How does a small binding protein grip a surface where greasy side chains, charges of both signs and hydrogen-bonding strand backbone lie close together? Greasy patches reward snug, nonpolar partners, charges reward their opposites, and exposed backbone rewards a loop that can run alongside it. The target is Hsp20, a bacterial member of the small heat shock proteins, a family of chaperones that help keep unfolding proteins from clumping. The binder is a nanobody, a single antibody domain that makes most of its contacts through three loops, CDR1, CDR2 and CDR3. All structures and all effects on binding described here are computed predictions; none has been measured.

Target sequence, Hsp20: MYLSRVMQILINSENGIYQKNIWQPSADIYRIEQGWLVKLDLAGVRSEDIHLSVRGQHLIIQGLRRDWIVETGQQYYSMEIAYNRFKRVIELPTHLEHARITTEYRDGMLLIWLKTAPKGGL

Starting nanobody sequence: QVQLQESGGGLVQAGGSLRLSCATSTHLSDLLSVAWFRQAPGKEREFVAVLGFSSGSADYANSVKNRFTISRDNAKNTVYLQMNSLKPEDTAVYYCAAEQKSISLADLLKGDNWGQGTQVTVSS

Co-folded model of the target and the binder:
Amino acid sequence: MYLSRVMQILINSENGIYQKNIWQPSADIYRIEQGWLVKLDLAGVRSEDIHLSVRGQHLIIQGLRRDWIVETGQQYYSMEIAYNRFKRVIELPTHLEHARITTEYRDGMLLIWLKTAPKGGL
Amino acid sequence: QVQLQESGGGLVQAGGSLRLSCATSTHLSDLLSVAWFRQAPGKEREFVAVLGFSSGSADYANSVKNRFTISRDNAKNTVYLQMNSLKPEDTAVYYCAAEQKSISLADLLKGDNWGQGTQVTVSS
Repeated sequence: MYLSRVMQILINSENGIYQKNIWQPSADIYRIEQGWLVKLDLAGVRSEDIHLSVRGQHLIIQGLRRDWIVETGQQYYSMEIAYNRFKRVIELPTHLEHARITTEYRDGMLLIWLKTAPKGGL
Repeated sequence: QVQLQESGGGLVQAGGSLRLSCATSTHLSDLLSVAWFRQAPGKEREFVAVLGFSSGSADYANSVKNRFTISRDNAKNTVYLQMNSLKPEDTAVYYCAAEQKSISLADLLKGDNWGQGTQVTVSS
């Protein structure tokens, strides 16, 4: 099947390229002794603009990256940084409702510890 | 942040029972779970029990399993810890803590806001 450049753009838009308005932060996932460590690259995002949710096996990180350096009269030359709304959904191989959640946020890197409470198996 | 108030502690003889209450400032439906912890003098705070609100499932430390039961009353926004067959080793200050289904990172970074807890003393 042979597609024109315009058709490729439309196909990508319908298959999720337009969903690039919702930026998906990169993440690393570590197995640790009593659970999980999730690390997300959220450079330039304020802690007030980050929300965490837990649903079953899903950890949901969402919010807003503001473009606070915008000057009047500027023209686009090269634009690669995603701004505005972001969402990342991470599925772990366990239910998270009993997990204790602690975090660290430094230099735009978010660390999330999801530790199960010890129940004799530590 | 969710505010929690523990109550129901007291002095009881070994083999006795107590029911602790954890009243929350929000509807329990906004929470992922509520857990009980305890801290004896000179020891670290340790996990006791947790109740998940999506599944209704509970989990317990081995030292209290089959003696303690965690439950809830949604209308009162309260979680209970029924403690039966109490032993002197159960003497501690008991604390509750909640995990929220959804929380801003700014609030989460404020850290744990443990209450004053409720003292349970089990005499021999």

Numbering runs sequentially along each chain as shown, not by an antibody scheme. On the target, Ile50, Leu52, Val54, Ile101 and Leu110 supply greasy surface, Glu48, Glu97 and Glu104 are negative, and Arg55, Arg100 and Lys119 are positive. In the starting model, the binder's CDR3 lies along target residues 47 to 54, pairing backbone to backbone, while CDR1 and CDR2 gather around the target's Glu97 and His98. This start is the first working design.

What happens when S33D in CDR1 is combined with S102N and L105H in CDR3, making one position negative and another polar and aromatic?

Result: the variant is predicted to be strongly damaging, and the working design stays as it is. Before the change, the binder's Ser33 side chain hydrogen-bonds to the backbone of the target's Glu97, Ser102 hydrogen-bonds to Ser53, and Leu105 packs among Ser47, Ile50, Thr103, Tyr105 and Leu110. The changed binder cannot be placed reliably, so no new contacts can be read. Polar His105 is probably a poor match for the greasy part of that patch, but the three mutations are not separated.

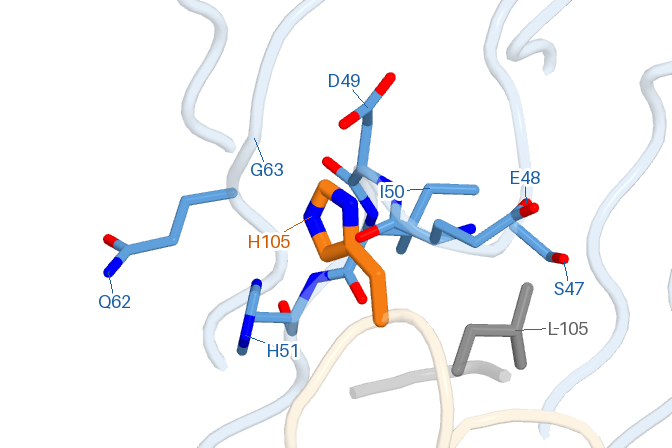
L105H near the target's Ser47, Ile50 and His51, laid onto the earlier design's pose, with the old side chain gray, the new one orange and the target's residues blue. The close-ups each come from a single predicted structure, whose polar contacts are dashed; the text goes by what most predictions agree on, which may be fewer bonds.

What if bulk goes into the first two loops, with S33Y in CDR1 and G52Y and S55R in CDR2?

Result: computed binding goes down by a large margin, so none of the three is kept. In the working design, Ser33 and Ser55 both hydrogen-bond to the target's Glu97, Ser55 through its backbone as well as its side chain, while Gly52 makes only marginal contact with Glu97 and His98. The model gives no trustworthy position for the replacements. Three much larger side chains may simply crowd this area, and the positive charge of Arg55 on the binder does not rescue the variant.

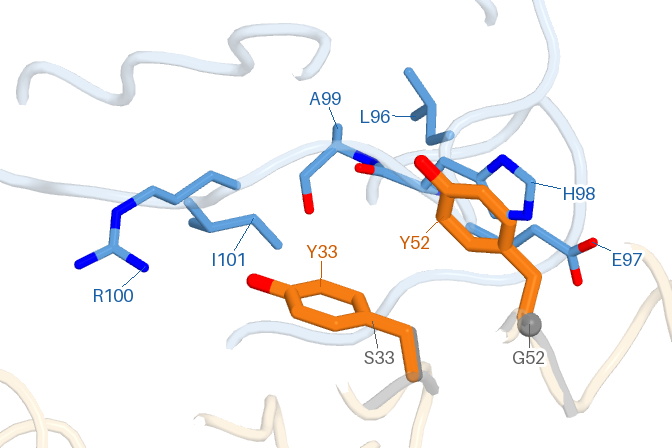
G52Y and S33Y near the target's Glu97, His98 and Arg100, laid onto the earlier design's pose.

How does CDR3 respond to I103P together with L105Y, a rigid proline and a large aromatic two positions apart?

Result: this variant ranks far lower, and the working design is unchanged. Ile103 and Leu105 of the binder pair backbone to backbone with the target's Leu52 and Ile50, and Leu105 also packs into its mostly greasy surroundings. With both mutations, the modelled placement is too uncertain to interpret. Proline has one fewer backbone hydrogen-bonding group than other residues, which may weaken the pairing, though Tyr105 could be equally responsible.

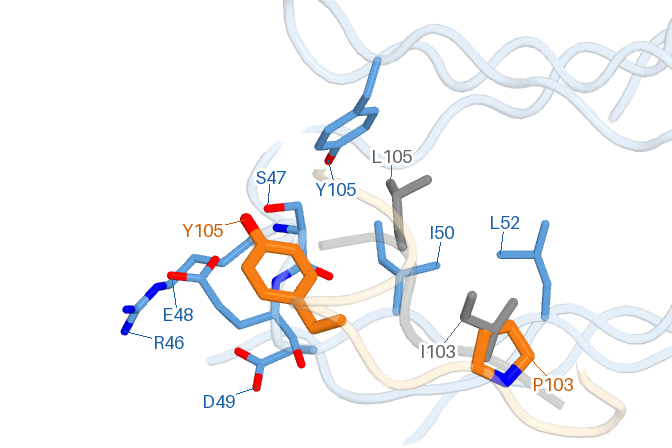
L105Y and I103P near the target's Ile50, Leu52 and Tyr105, laid onto the earlier design's pose.

What does F53L in CDR2 do alongside Q100E and D112R in CDR3, the last of these a full reversal of charge?

Result: the variant is predicted to be advantageous, and all three mutations enter the working design. Phe53 only grazes the target's Glu97, whereas Leu53 forms a backbone hydrogen bond to it. Position 100 has no steady contact before or after. Asp112 gives up a salt bridge with the target's Arg100, leaving Arg112 close to a like charge, and Ser57 loses its hydrogen bond to His98. These contacts do not clearly explain the gain, and no single mutation can claim it.

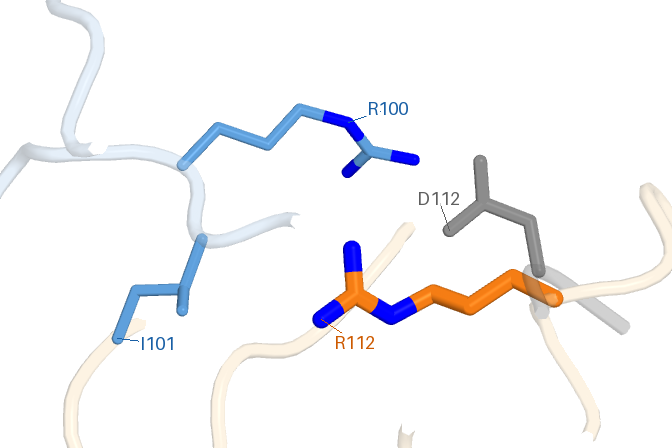
D112R near the target's Arg100 and Ile101.

What follows from L32N alone, which puts a polar side chain in place of a greasy one in CDR1?

Result: computed binding drops sharply, and Leu32 remains. That leucine packs on the target's Val54 and Glu97. The asparagine version has no dependable modelled position, so its contacts are unknown. Because this is a single mutation, the predicted loss belongs to it, and the likely reason is that polar asparagine is a weaker partner for greasy Val54.

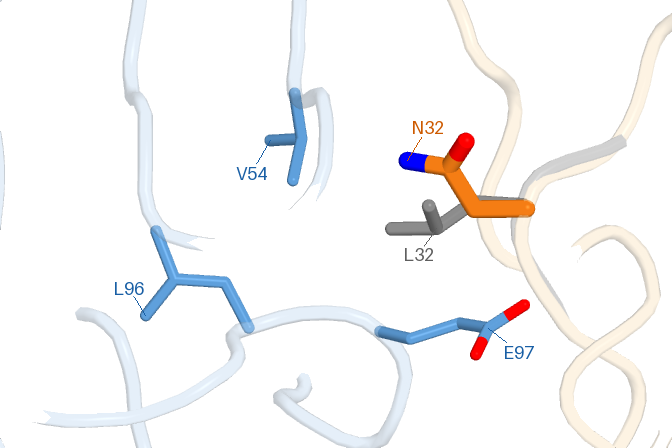
L32N near the target's Val54 and Glu97, laid onto the earlier design's pose.

What if S54Y in CDR2 is paired with L105H in CDR3, adding an aromatic ring at each site?

Result: the pair is predicted to be highly damaging, and neither mutation is carried forward. Here the contacts are readable. Tyr54 keeps the backbone hydrogen bond that Ser54 makes to the target's Glu97. His105 keeps its backbone pairing with Ile50, gains hydrogen bonds to Ser47 and Thr103, and still packs on several neighbors. Elsewhere, the binder's Glu99, Ala106 and Leu109 lose packing on Ile101, Glu48 and Tyr105. Polar histidine may pay a price among greasy neighbors, but added hydrogen bonds clearly do not guarantee a better rank.

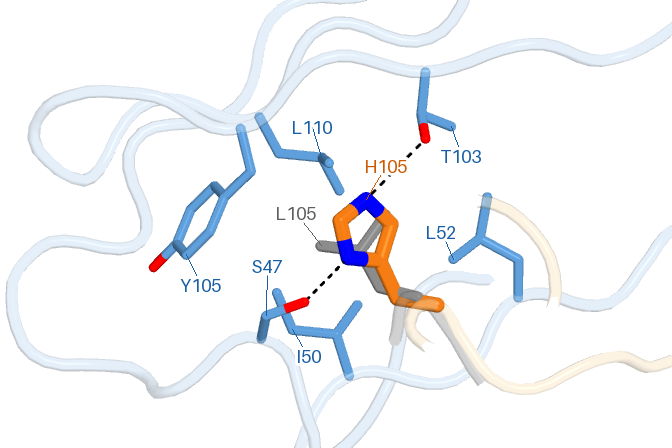
L105H near the target's Ser47, Ile50, Thr103 and Leu110.

How does the interface take S33R in CDR1 with S104D and A106N in CDR3, three small residues exchanged for larger polar or charged ones?

Result: the variant ranks far lower, and the working design stands. Ser33 hydrogen-bonds to the backbone of the target's Glu97, Ser104 packs on His51, and Ala106 packs on Glu48. No reliable arrangement emerges for the new side chains. Asn106 may be too large or too polar to replace alanine there, but the damage cannot be assigned to one position. An arginine near negative Glu97 is not enough to save the combination.

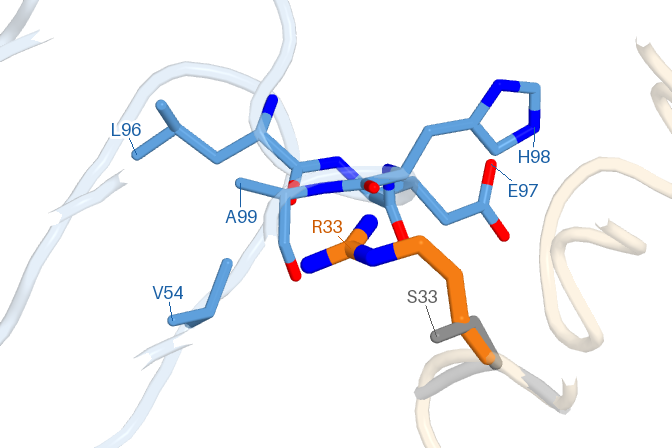
S33R near the target's Val54, Glu97 and His98, laid onto the earlier design's pose.

What comes of L32D in CDR1 with R112W in CDR3, one position gaining a negative charge and the other trading its positive charge for a large aromatic?

Result: computed binding falls steeply, so Leu32 and Arg112 both stay. Leu32 packs on the target's Val54 and Glu97, while Arg112 sits near the like-charged Arg100. The model offers no settled contacts for either replacement. Aspartate is polar, as asparagine is, and also negative, so it probably suits neither Val54 nor Glu97; the part played by Trp112 remains unknown.

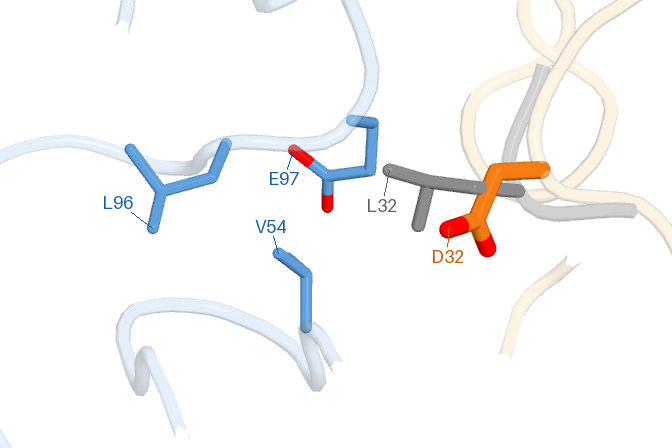
L32D near the target's Val54, Leu96 and Glu97.

What does S104N do by itself, swapping one polar CDR3 side chain for a longer one?

Result: the mutation is predicted to be advantageous, and Asn104 joins the working design. Ser104 packs on the target's His51; Asn104 instead packs on Glu48, and its side chain hydrogen-bonds to that residue's backbone. Nearby, the binder's Leu105, Ala106 and Leu108 gain packing on Leu52, Ser47 and Thr103. The larger amide side chain probably helps by making a polar contact that serine does not make in the model.

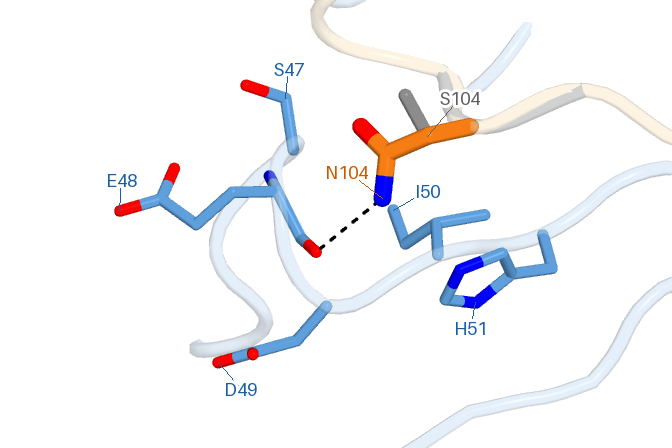
S104N near the target's Glu48, Ile50 and His51.

What if E99L removes a negative charge from CDR3 and leaves a greasy side chain?

Result: this single mutation ranks far lower, and Glu99 is retained. Glu99 packs on the target's Arg100, and its side chain hydrogen-bonds to the backbone of Ile101. Leu99 has no position the model supports with confidence. The likely cost is plain: leucine has neither the charge to complement Arg100 nor a polar group to make the hydrogen bond.

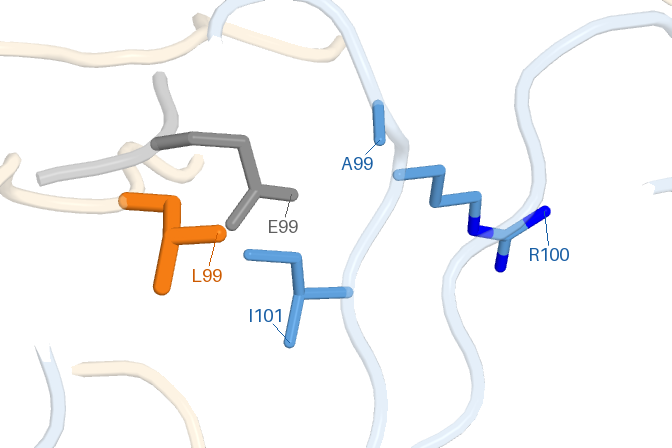
E99L near the target's Arg100 and Ile101.

And if E99M is joined by D59N in CDR2, so that two negative charges disappear at once?

Result: the variant is predicted to be severely damaging, and both acids remain. Asp59 holds a salt bridge with the target's Lys119, while Asn59 hydrogen-bonds to His98 instead. Met99 packs on Ile101 but loses the contacts Glu99 makes with Arg100 and with the backbone of Ile101. The binder's Phe37 also stops packing on Arg100, and Asn62 loses its hydrogen bond to the backbone of Gly120. Losing negative charges that face positive residues probably matters, though the two mutations share the blame.

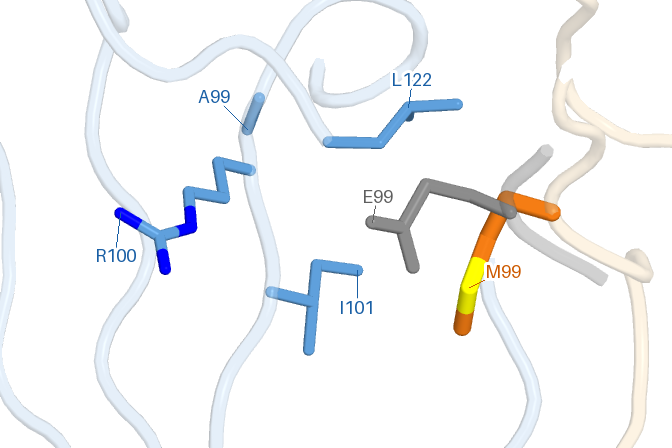
E99M near the target's Arg100, Ile101 and Leu122.

How do L32F in CDR1, L51S in CDR2 and L105F in CDR3 fare together, with two leucines becoming aromatic and one becoming small and polar?

Result: computed binding goes down greatly, and all three leucines stay. Leu32 packs on the target's Val54 and Glu97, Leu51 makes slight contact with His98, and Leu105 packs on a group that includes Ile50, Leu52 and Leu110. The altered binder cannot be positioned with confidence. Phenylalanine is greasy but larger than leucine, so a poor fit is plausible at either aromatic position, though untested separately.

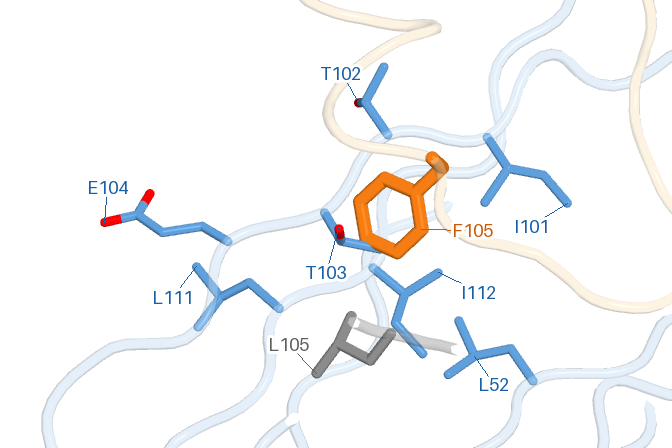
L105F near the target's Leu52, Thr103 and Glu104, laid onto the earlier design's pose.

What happens when CDR2 receives S54K and A58E, one new charge of each sign?

Result: the variant ranks much lower, and the working design keeps both small residues. Ser54 makes a backbone hydrogen bond to the target's Glu97, and Ala58 has only faint contact with His98. Neither new side chain has contacts that can be trusted. Lys54 might be expected to suit negative Glu97, so the available contacts do not explain the result.

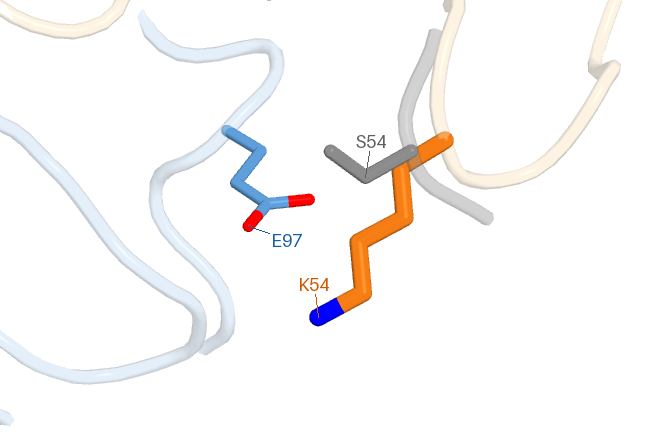
S54K near the target's Glu97.

What if the greasy part of CDR3 is reshaped by I103L and L109W, one subtle change and one large?

Result: the pair is predicted to be strongly damaging, and neither mutation is adopted. Ile103 pairs backbone to backbone with the target's Leu52, and Leu109 packs on Thr103, Glu104 and Tyr105. Once both change, the modelled placement is no longer dependable. Tryptophan is far bulkier than leucine and may not fit the space at 109, but I103L cannot be cleared.

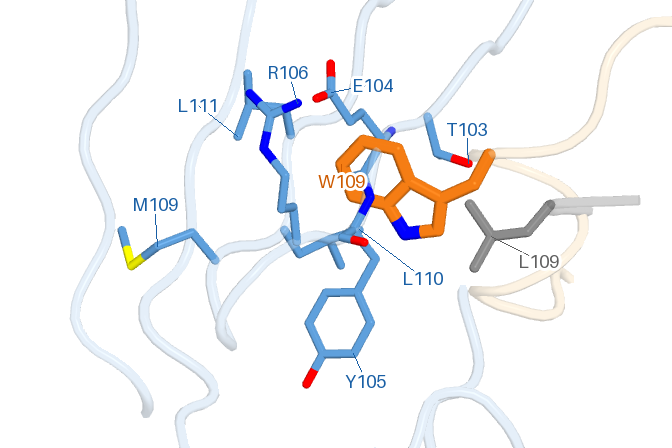
L109W near the target's Thr103, Glu104 and Tyr105, laid onto the earlier design's pose.

How does L109N act with R112Y, a polar swap and an aromatic one at the end of CDR3?

Result: computed binding goes down by a wide margin, so Leu109 and Arg112 stay. Asn109 hydrogen-bonds to the target's Thr103 but gives up leucine's packing on Thr103, Glu104 and Tyr105. Tyr112 still packs on Arg100, adds a hydrogen bond and removes the like charge. Yet Phe37 loses its packing on Arg100, Asp59 its salt bridge with Lys119, and Asn62 its hydrogen bond to Gly120's backbone. Lost nonpolar packing at 109 is one likely contributor.

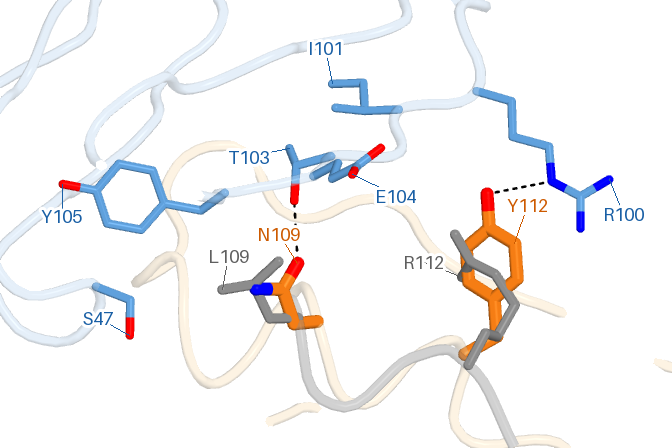
L109N and R112Y near the target's Arg100, Thr103 and Tyr105.

Does L108I matter, given that it exchanges two greasy CDR3 side chains of equal size?

Result: it does, and the mutation is predicted to be highly damaging; Leu108 is kept. Leu108 packs on the target's Thr103, but Ile108 has no steady contact. Ala106 also loses its backbone pairing with Ser47, and Leu109 its packing on Thr103 and Glu104. Since size and greasiness barely change, side-chain shape is the probable culprit.

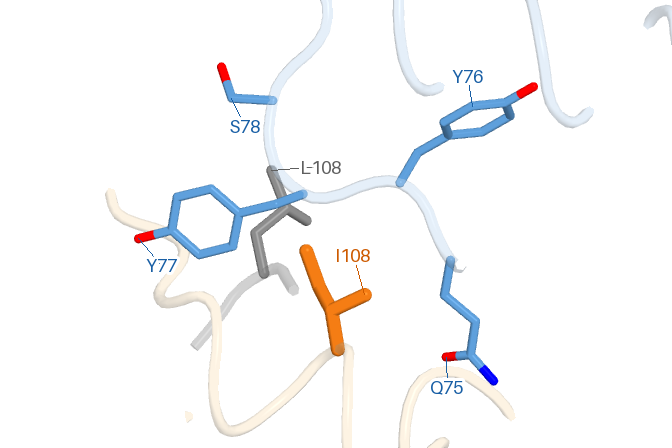
L108I near the target's Gln75, Tyr76, Tyr77 and Ser78, with the old binder laid onto the new pose.

What does S102D bring when combined with L105I, adding a negative charge and a differently branched greasy side chain to CDR3?

Result: the variant ranks higher, and both mutations are carried forward. Asp102 keeps the hydrogen bond to the target's Ser53 and adds a salt bridge with Arg55, a natural match of opposite charges. Ile105 keeps its backbone pairing with Ile50 and packs on Ile50, Leu52 and Leu110, while dropping Ser47, Thr103 and Tyr105. Nearby, Lys101 gains a backbone hydrogen bond to Arg55, Ile103 packs on Leu52, and Asn104 packs on His51. How the benefit divides between the two mutations is unknown.

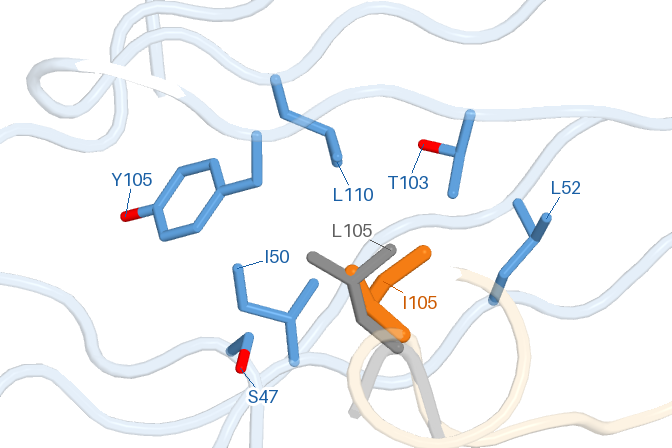
L105I near the target's Ile50, Leu52, Thr103 and Leu110.

Which design is best overall? It is this working design, which carries F53L, Q100E, S102D, S104N, L105I and D112R. It ranks far higher than the start, and its interface is modelled with confidence, though whether it binds in reality is unknown.

Final nanobody sequence: QVQLQESGGGLVQAGGSLRLSCATSTHLSDLLSVAWFRQAPGKEREFVAVLGLSSGSADYANSVKNRFTISRDNAKNTVYLQMNSLKPEDTAVYYCAAEEKDINIADLLKGRNWGQGTQVTVSS

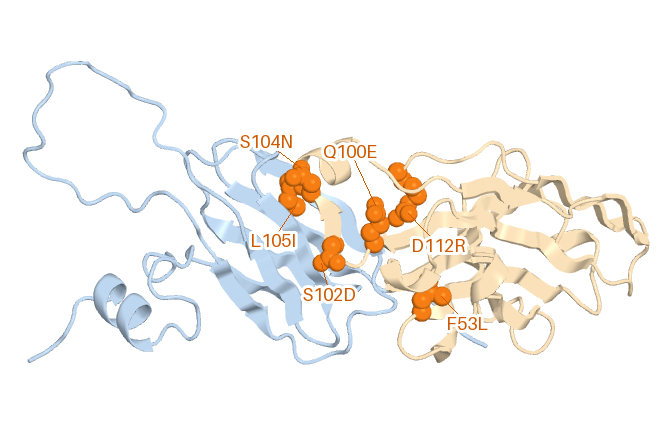
The whole final complex, with the target pale blue, the binder pale orange and the side chains that differ from the start shown as orange spheres.

What, then, does this target want from a binder? The predictions favor a CDR3 that runs along target residues 47 to 54 and keeps its backbone pairing, with side chains matched to each neighbor. The clearest evidence comes from single mutations: leucine at 32 and 108, glutamate at 99 to meet Arg100 and the backbone of Ile101, and asparagine at 104 to reach the backbone of Glu48.

Other preferences are less certain because mutations came together. Position 105 appears to want a compact greasy side chain: isoleucine appears in a favorable pair, while histidine, tyrosine and phenylalanine appear only in damaging combinations. Aspartate at 102 fits Arg55 well, and leucine at 109 looks preferable to asparagine or tryptophan. Around Glu97, keeping small residues at 33, 54 and 55 is the cautious choice, since every combination that enlarges them ranks far lower. Asp59 is worth keeping for Lys119. Arg112 belongs to the best design, but its closeness to Arg100 is unexplained and should not be read as a rule.

What is best avoided? The predictions argue against polar replacements for Leu32, loss of the negative charge at 99, and the assumption that similar greasy residues are interchangeable, as L108I shows. They also caution against counting on an extra hydrogen bond or an opposite charge to rescue a variant that disturbs the rest of the interface.